The target was the tRNA 5-methylaminomethyl-2-thiouridine synthase TusA from Paracoccaceae.

Target sequence: MTPDPTPTDPDATPHRYDARGLICPLPVLRARKLLAAMAPGEVLEIISDDPVARIDLPHFCAEAGHDHLGLTDADGAQTHRIRRG

Starting minibinder sequence: DSFVARSFRSQHRDLVRAIRTGDRAGAEYLLDRKYRAVVQLIAEAPESERHGRRLVSITEKIASGSGDVNVLLAELREAQRPFIAVVERWLNQ

All structures and outcomes here were computed predictions, and none was measured in a laboratory.

## Design 1

With R6I/R33Y/E44L, the modelled interface deteriorated sharply. The binder's R6 (helix 1) and R33 and E44 (helix 2) had formed salt bridges with target E63, D50 and R30, respectively. Uncharged replacements could not preserve these, but no reliable binding arrangement emerged to show which loss mattered.

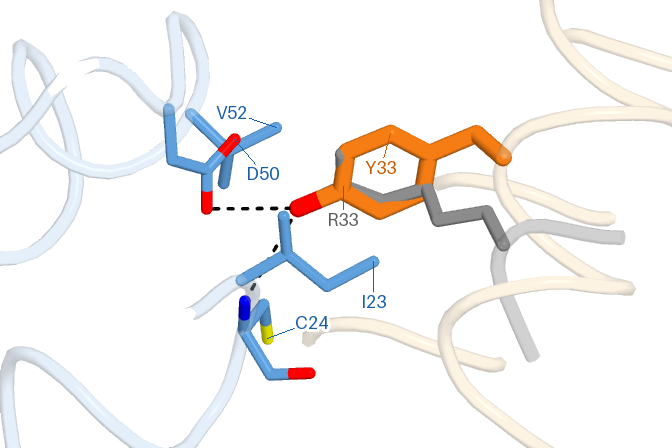
R33Y, with the old side chain gray, the new one orange, and target I23, C24, D50 and V52 blue. Only one of the repeated predictions is pictured each time, with dashes for its possible hydrogen bonds; the description keeps to bonds found in a majority of the models.

## Design 2

V4F/A37I was far less likely to bind, by the model. F4 in helix 1 added target P25 to valine's contact with L29, while I37 in helix 2 reached beyond target I23 to P25 and L26. The binder's F8 lost P25 and its E44 lost L26, suggesting that the extra bulk displaced existing packing.

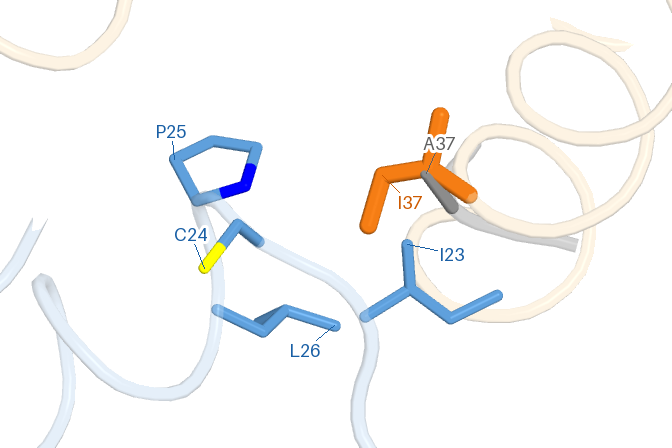
A37I with target I23, C24, P25 and L26.

## Design 3

R33H/L41H made the modelled interface much worse, and the binder could not be placed with confidence. In helix 2, R33 had paired with target D50, and L41 had rested on target P25. Histidine, shorter than arginine and more polar than leucine, was plausibly a poor stand-in for either.

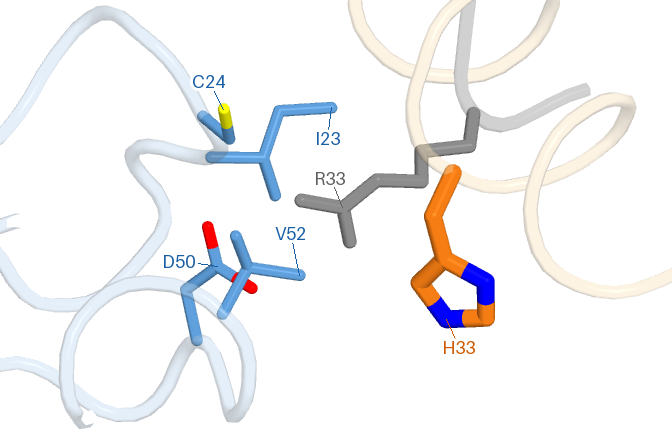
R33H with target I23, C24, D50 and V52.

## Design 4

D1S/V86A improved the modelled interface and became the parent sequence. Neither position, at the N-terminus and in helix 4, held a steady target contact before or after. The binder's W90 gained packing against target K33, and its L91 against target R32, so the benefit was presumably indirect.

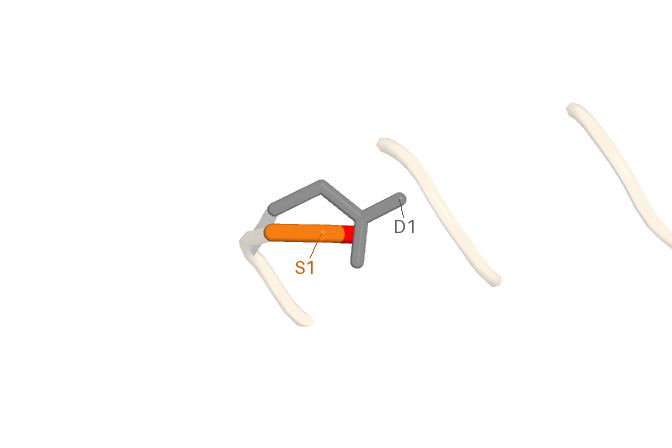
D1S, with no target residue near enough to be drawn.

## Design 5

F8Y/A37R/V87L left the binder much less likely to bind, by the model. Y8 lost phenylalanine's contact with target P25, which R37 now reached, and L87 gave up valine's faint touch on target L29. Helix 4 also lost its newly gained packing. A long, charged residue at 37 may have suited this nonpolar patch poorly.

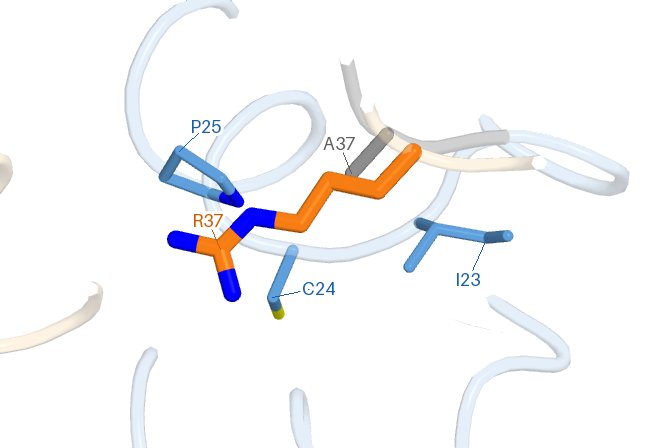
A37R with target I23, C24 and P25.

## Design 6

The modelled interface deteriorated severely with R6Y/Q11W/R33I/A37L. Y6 and I33 gave up the salt bridges to target E63 and D50, and W11 made no lasting contact. L37 extended onto target P25 as the binder's F8 and L41 came off it. Lost charge pairing and crowding were both possible causes.

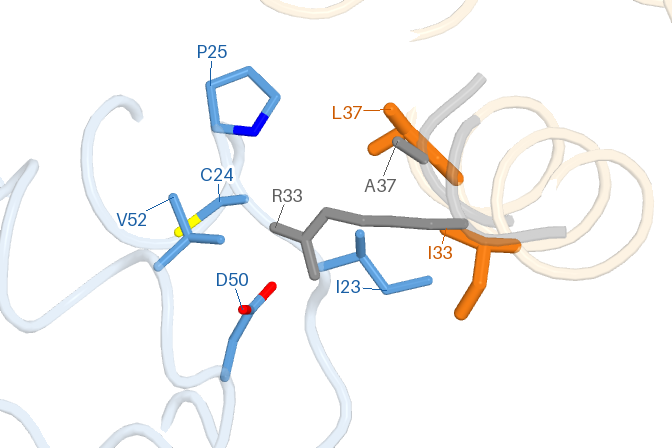
A37L and R33I with target I23, C24, P25, D50 and V52.

## Design 7

Q40S/V87I/L91V was, by the model, far less likely to bind. Q40 in helix 2 had hydrogen-bonded to the backbone of target G21 and I23 and packed against L22 and I23. Serine, probably too short to reach that loop, only grazed target L26. I87 and V91 kept their predecessors' contacts, leaving Q40S the main suspect.

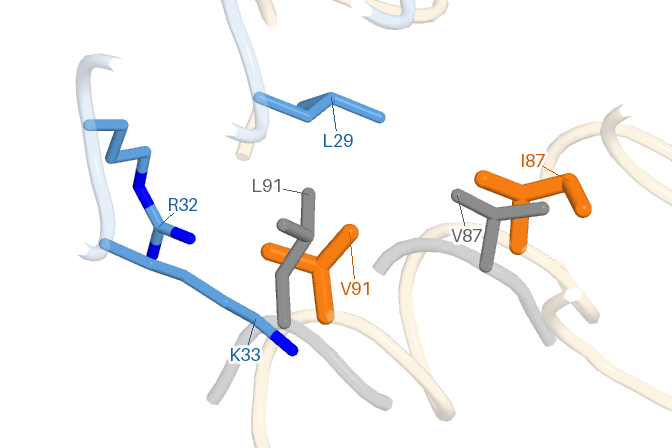
L91V and V87I with target L29, R32 and K33.

## Design 8

F3I/R36W/Q40P caused a large deterioration in the modelled interface. I3 in helix 1 kept target V28 but traded P25 and D56 for F60, while W36 only brushed target I23, where arginine had packed. P40 lost the hydrogen bonds to the target loop and may also have distorted helix 2.

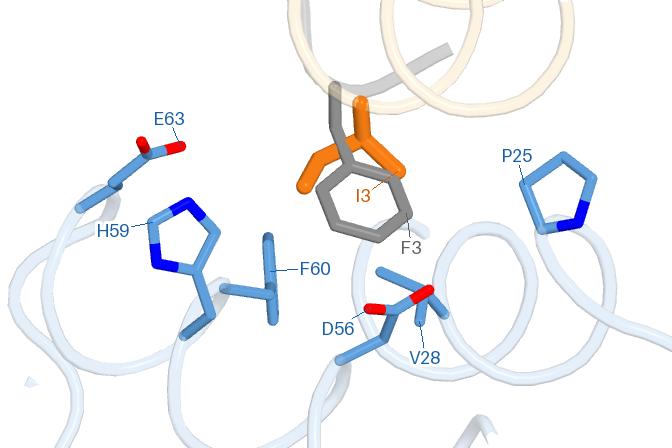
F3I with target P25, V28, D56, H59, F60 and E63.

## Design 9

By the model, R33W/L91D was much less likely to bind. W33 packed against target I23 and C24 and hydrogen-bonded to the C24 backbone, but gave up the D50 salt bridge. D91 paired with target R32 while losing leucine's packing on L29 and R32. The new polar contacts apparently did not repay these losses.

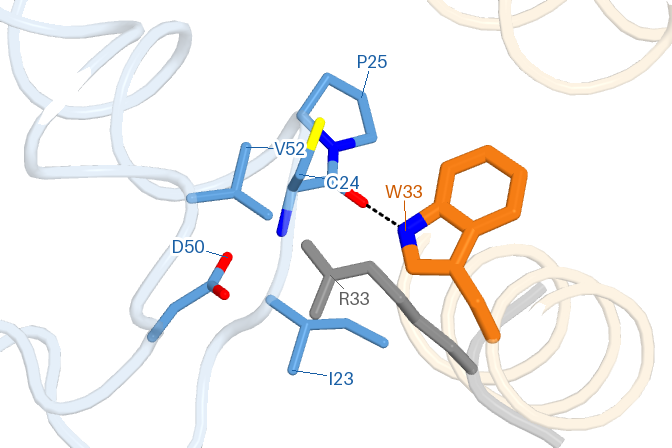
R33W with target I23, C24, P25, D50 and V52.

## Design 10

A37V/L91V left the modelled interface essentially unchanged, and the parent sequence stayed. V37, like alanine, packed on target I23 without extending to P25. V91 kept target L29 but lost R32. This tolerance strengthened the suspicion against Q40S in design 7.

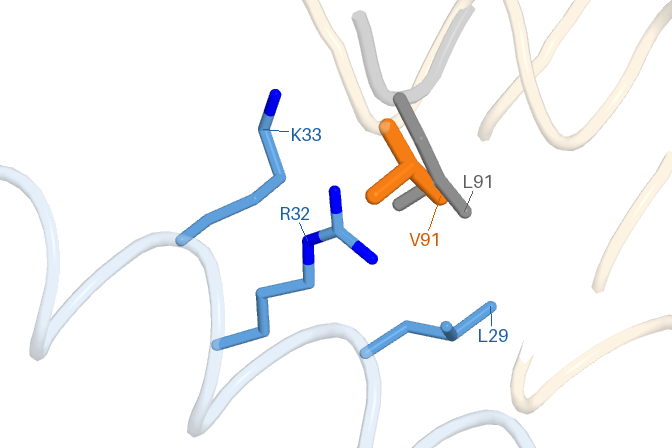
L91V with target L29, R32 and K33.

## Design 11

F3L/L91N was about as likely to bind as the parent sequence, by the model, and was not kept. L3 exchanged target P25 and D56 for L29 and F60, retaining V28, while N91 only skimmed target L29 and R32. A better hydrophobic fit at 3 may have offset looser packing at 91.

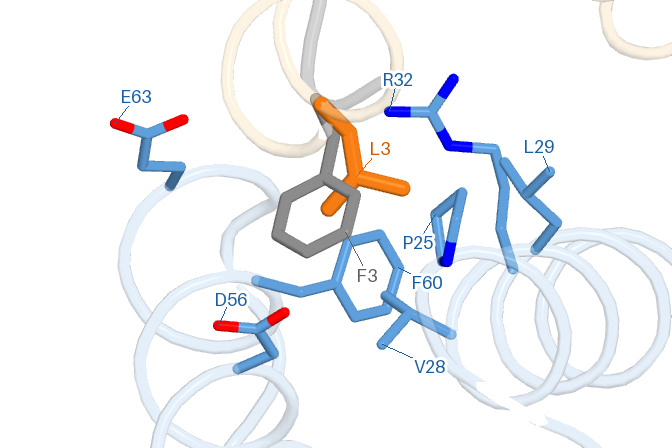
F3L with target P25, V28, L29, R32, D56, F60 and E63.

## Design 12

With V4W/A37W, the modelled interface deteriorated. W4 stayed on target L29, while W37 spread from target I23 onto P25 and L26, and the binder's F3 and F8 lost P25. Crowding again seemed plausible, although the contacts did not explain why this pair cost less than V4F/A37I.

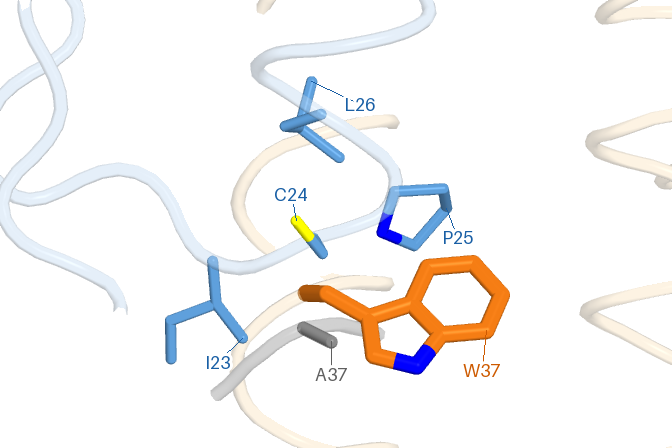
A37W with target I23, C24, P25 and L26.

## Design 13

F3I/H12R/V56L/E88D was more likely to bind, by the model, and became the parent sequence. Only position 3 contacted the target steadily, with isoleucine leaving P25 and D56 to nestle among V28, L29, R32 and F60. The binder's R6 switched its salt bridge from target E63 to D56 and hydrogen-bonded to H59. Removing the aromatic ring may have opened that site, though the other substitutions could have contributed.

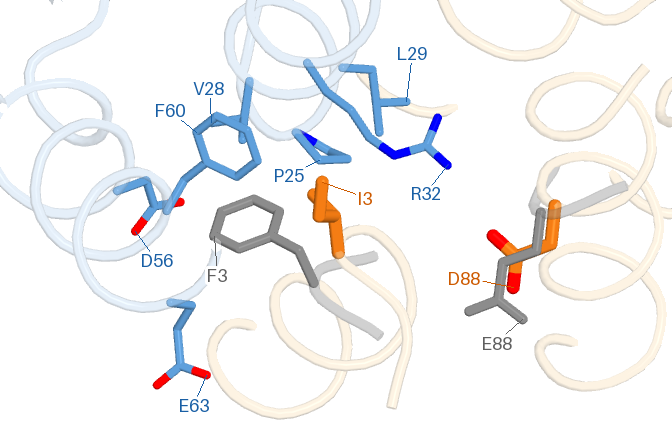
F3I and E88D with target P25, V28, L29, R32, D56, F60 and E63.

## Design 14

Q11Y/E28L made no appreciable difference to the modelled interface and was not carried forward. Y11 lost glutamine's marginal contact with target C24 and P25, and binder position 28, in helix 2, had no steady partner either way. Both seemed peripheral.

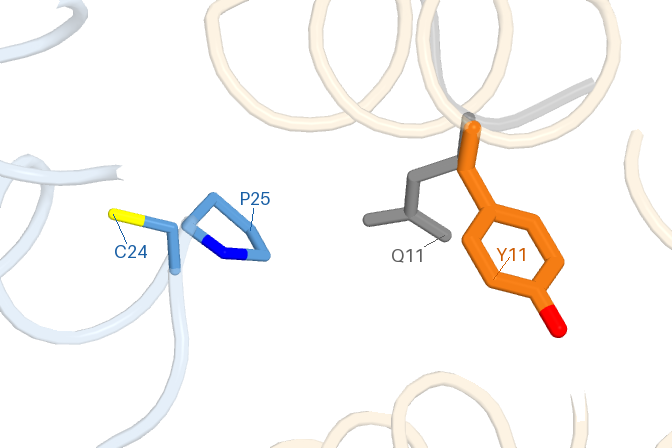
Q11Y with target C24 and P25.

## Design 15

I3F/Q11A/K34L/A43R made the binder less likely to bind, by the model. A11, L34 and R43 made no steady target contacts. Phenylalanine returned to target P25 and D56, and the binder's R6 retreated from D56 and H59 to E63. This reversal supported, without isolating, the value of isoleucine at 3.

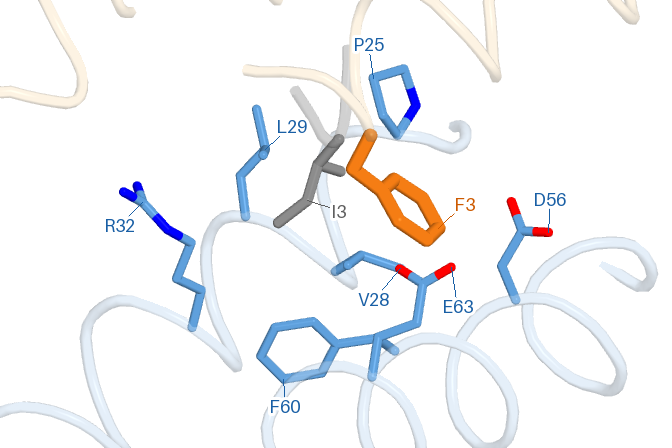
I3F with target P25, V28, L29, R32, D56, F60 and E63.

## Design 16

The modelled interface improved with R36K/L41M/E44V, which became the parent sequence. In helix 2, K36 kept arginine's packing on target I23, and V44 stayed on target L26 without glutamate's salt bridge to R30. M41 spanned target P25 and L29, where leucine had reached only P25. The binder's W90 also settled against target L29 and K33, so broader nonpolar packing may have outweighed the lost salt bridge.

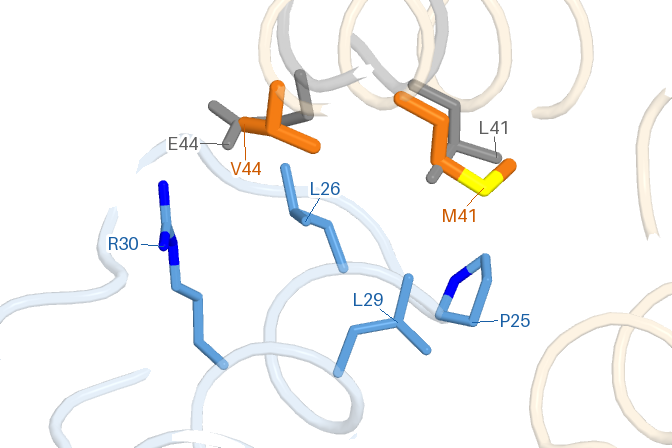
L41M and E44V with target P25, L26, L29 and R30.

## Design 17

R33W/W90Q/L91H was far less likely to bind, by the model, and gave no trustworthy complex. It removed the arginine paired with target D50, along with the helix 4 hydrophobic side chains that had covered target L29, R32 and K33. Either loss could have been responsible.

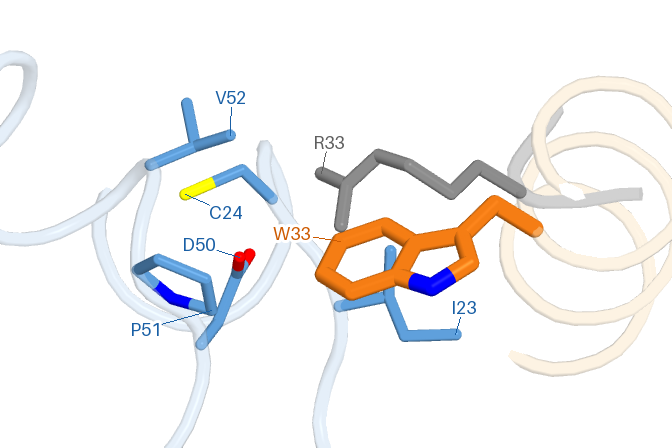
R33W with target I23, C24, D50, P51 and V52.

## Design 18

V4I/K34L/M41L worsened the modelled interface. I4 added target P25 to its contact with L29, and position 34 still made no steady contact. L41 no longer reached target L29, and the binder's W90 came away from L29 and K33. This suggested that methionine's flexible reach helped seat helix 4, although M41L was not tried alone.

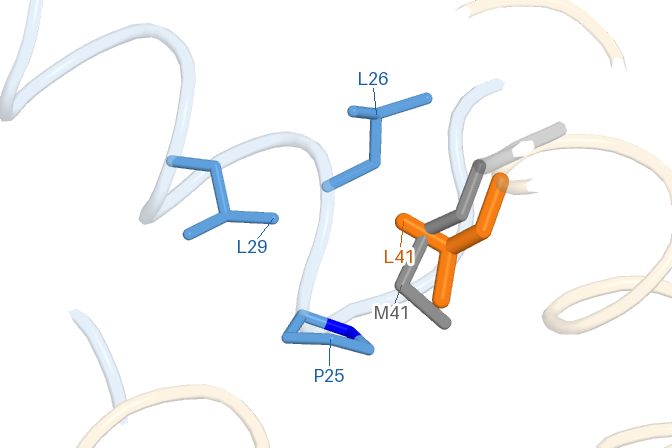
M41L with target P25, L26 and L29.

## The resulting binder

Design 16 was the best overall, combining D1S/V86A, F3I/H12R/V56L/E88D and R36K/L41M/E44V. Its interface was confidently predicted, and by the model it was far more likely to bind than the starting design.

Final sequence: SSIVARSFRSQRRDLVRAIRTGDRAGAEYLLDRKYKAVVQMIAVAPESERHGRRLLSITEKIASGSGDVNVLLAELREAQRPFIAAVDRWLNQ

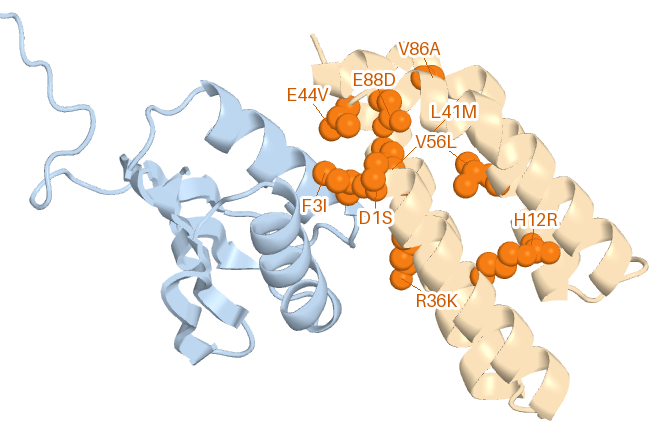
The final complex, with the target pale blue, the binder pale orange, and side chains that differ from the start as orange spheres.

The predictions favored a nonpolar center flanked by specific polar contacts, though substitutions always came in groups and individual roles remained inferences. The center comprised an aliphatic residue at binder position 3 against target V28, L29 and F60, methionine at 41 across target P25 and L29, and valine at 44 on target L26. The binder's W90 and L91 covered target L29, R32 and K33, with some latitude at 91.

Around this, the predictions favored arginine at 6 for target D56 and H59, arginine at 33 for target D50, and glutamine at 40 for the backbone of target G21 and I23. Position 37, against target I23, suited a small residue such as alanine or valine. The changes to avoid were anything larger there, aromatic bulk at 4, and replacement of the binder's R33 or Q40, each of which accompanied a poorer modelled interface whenever it was tried.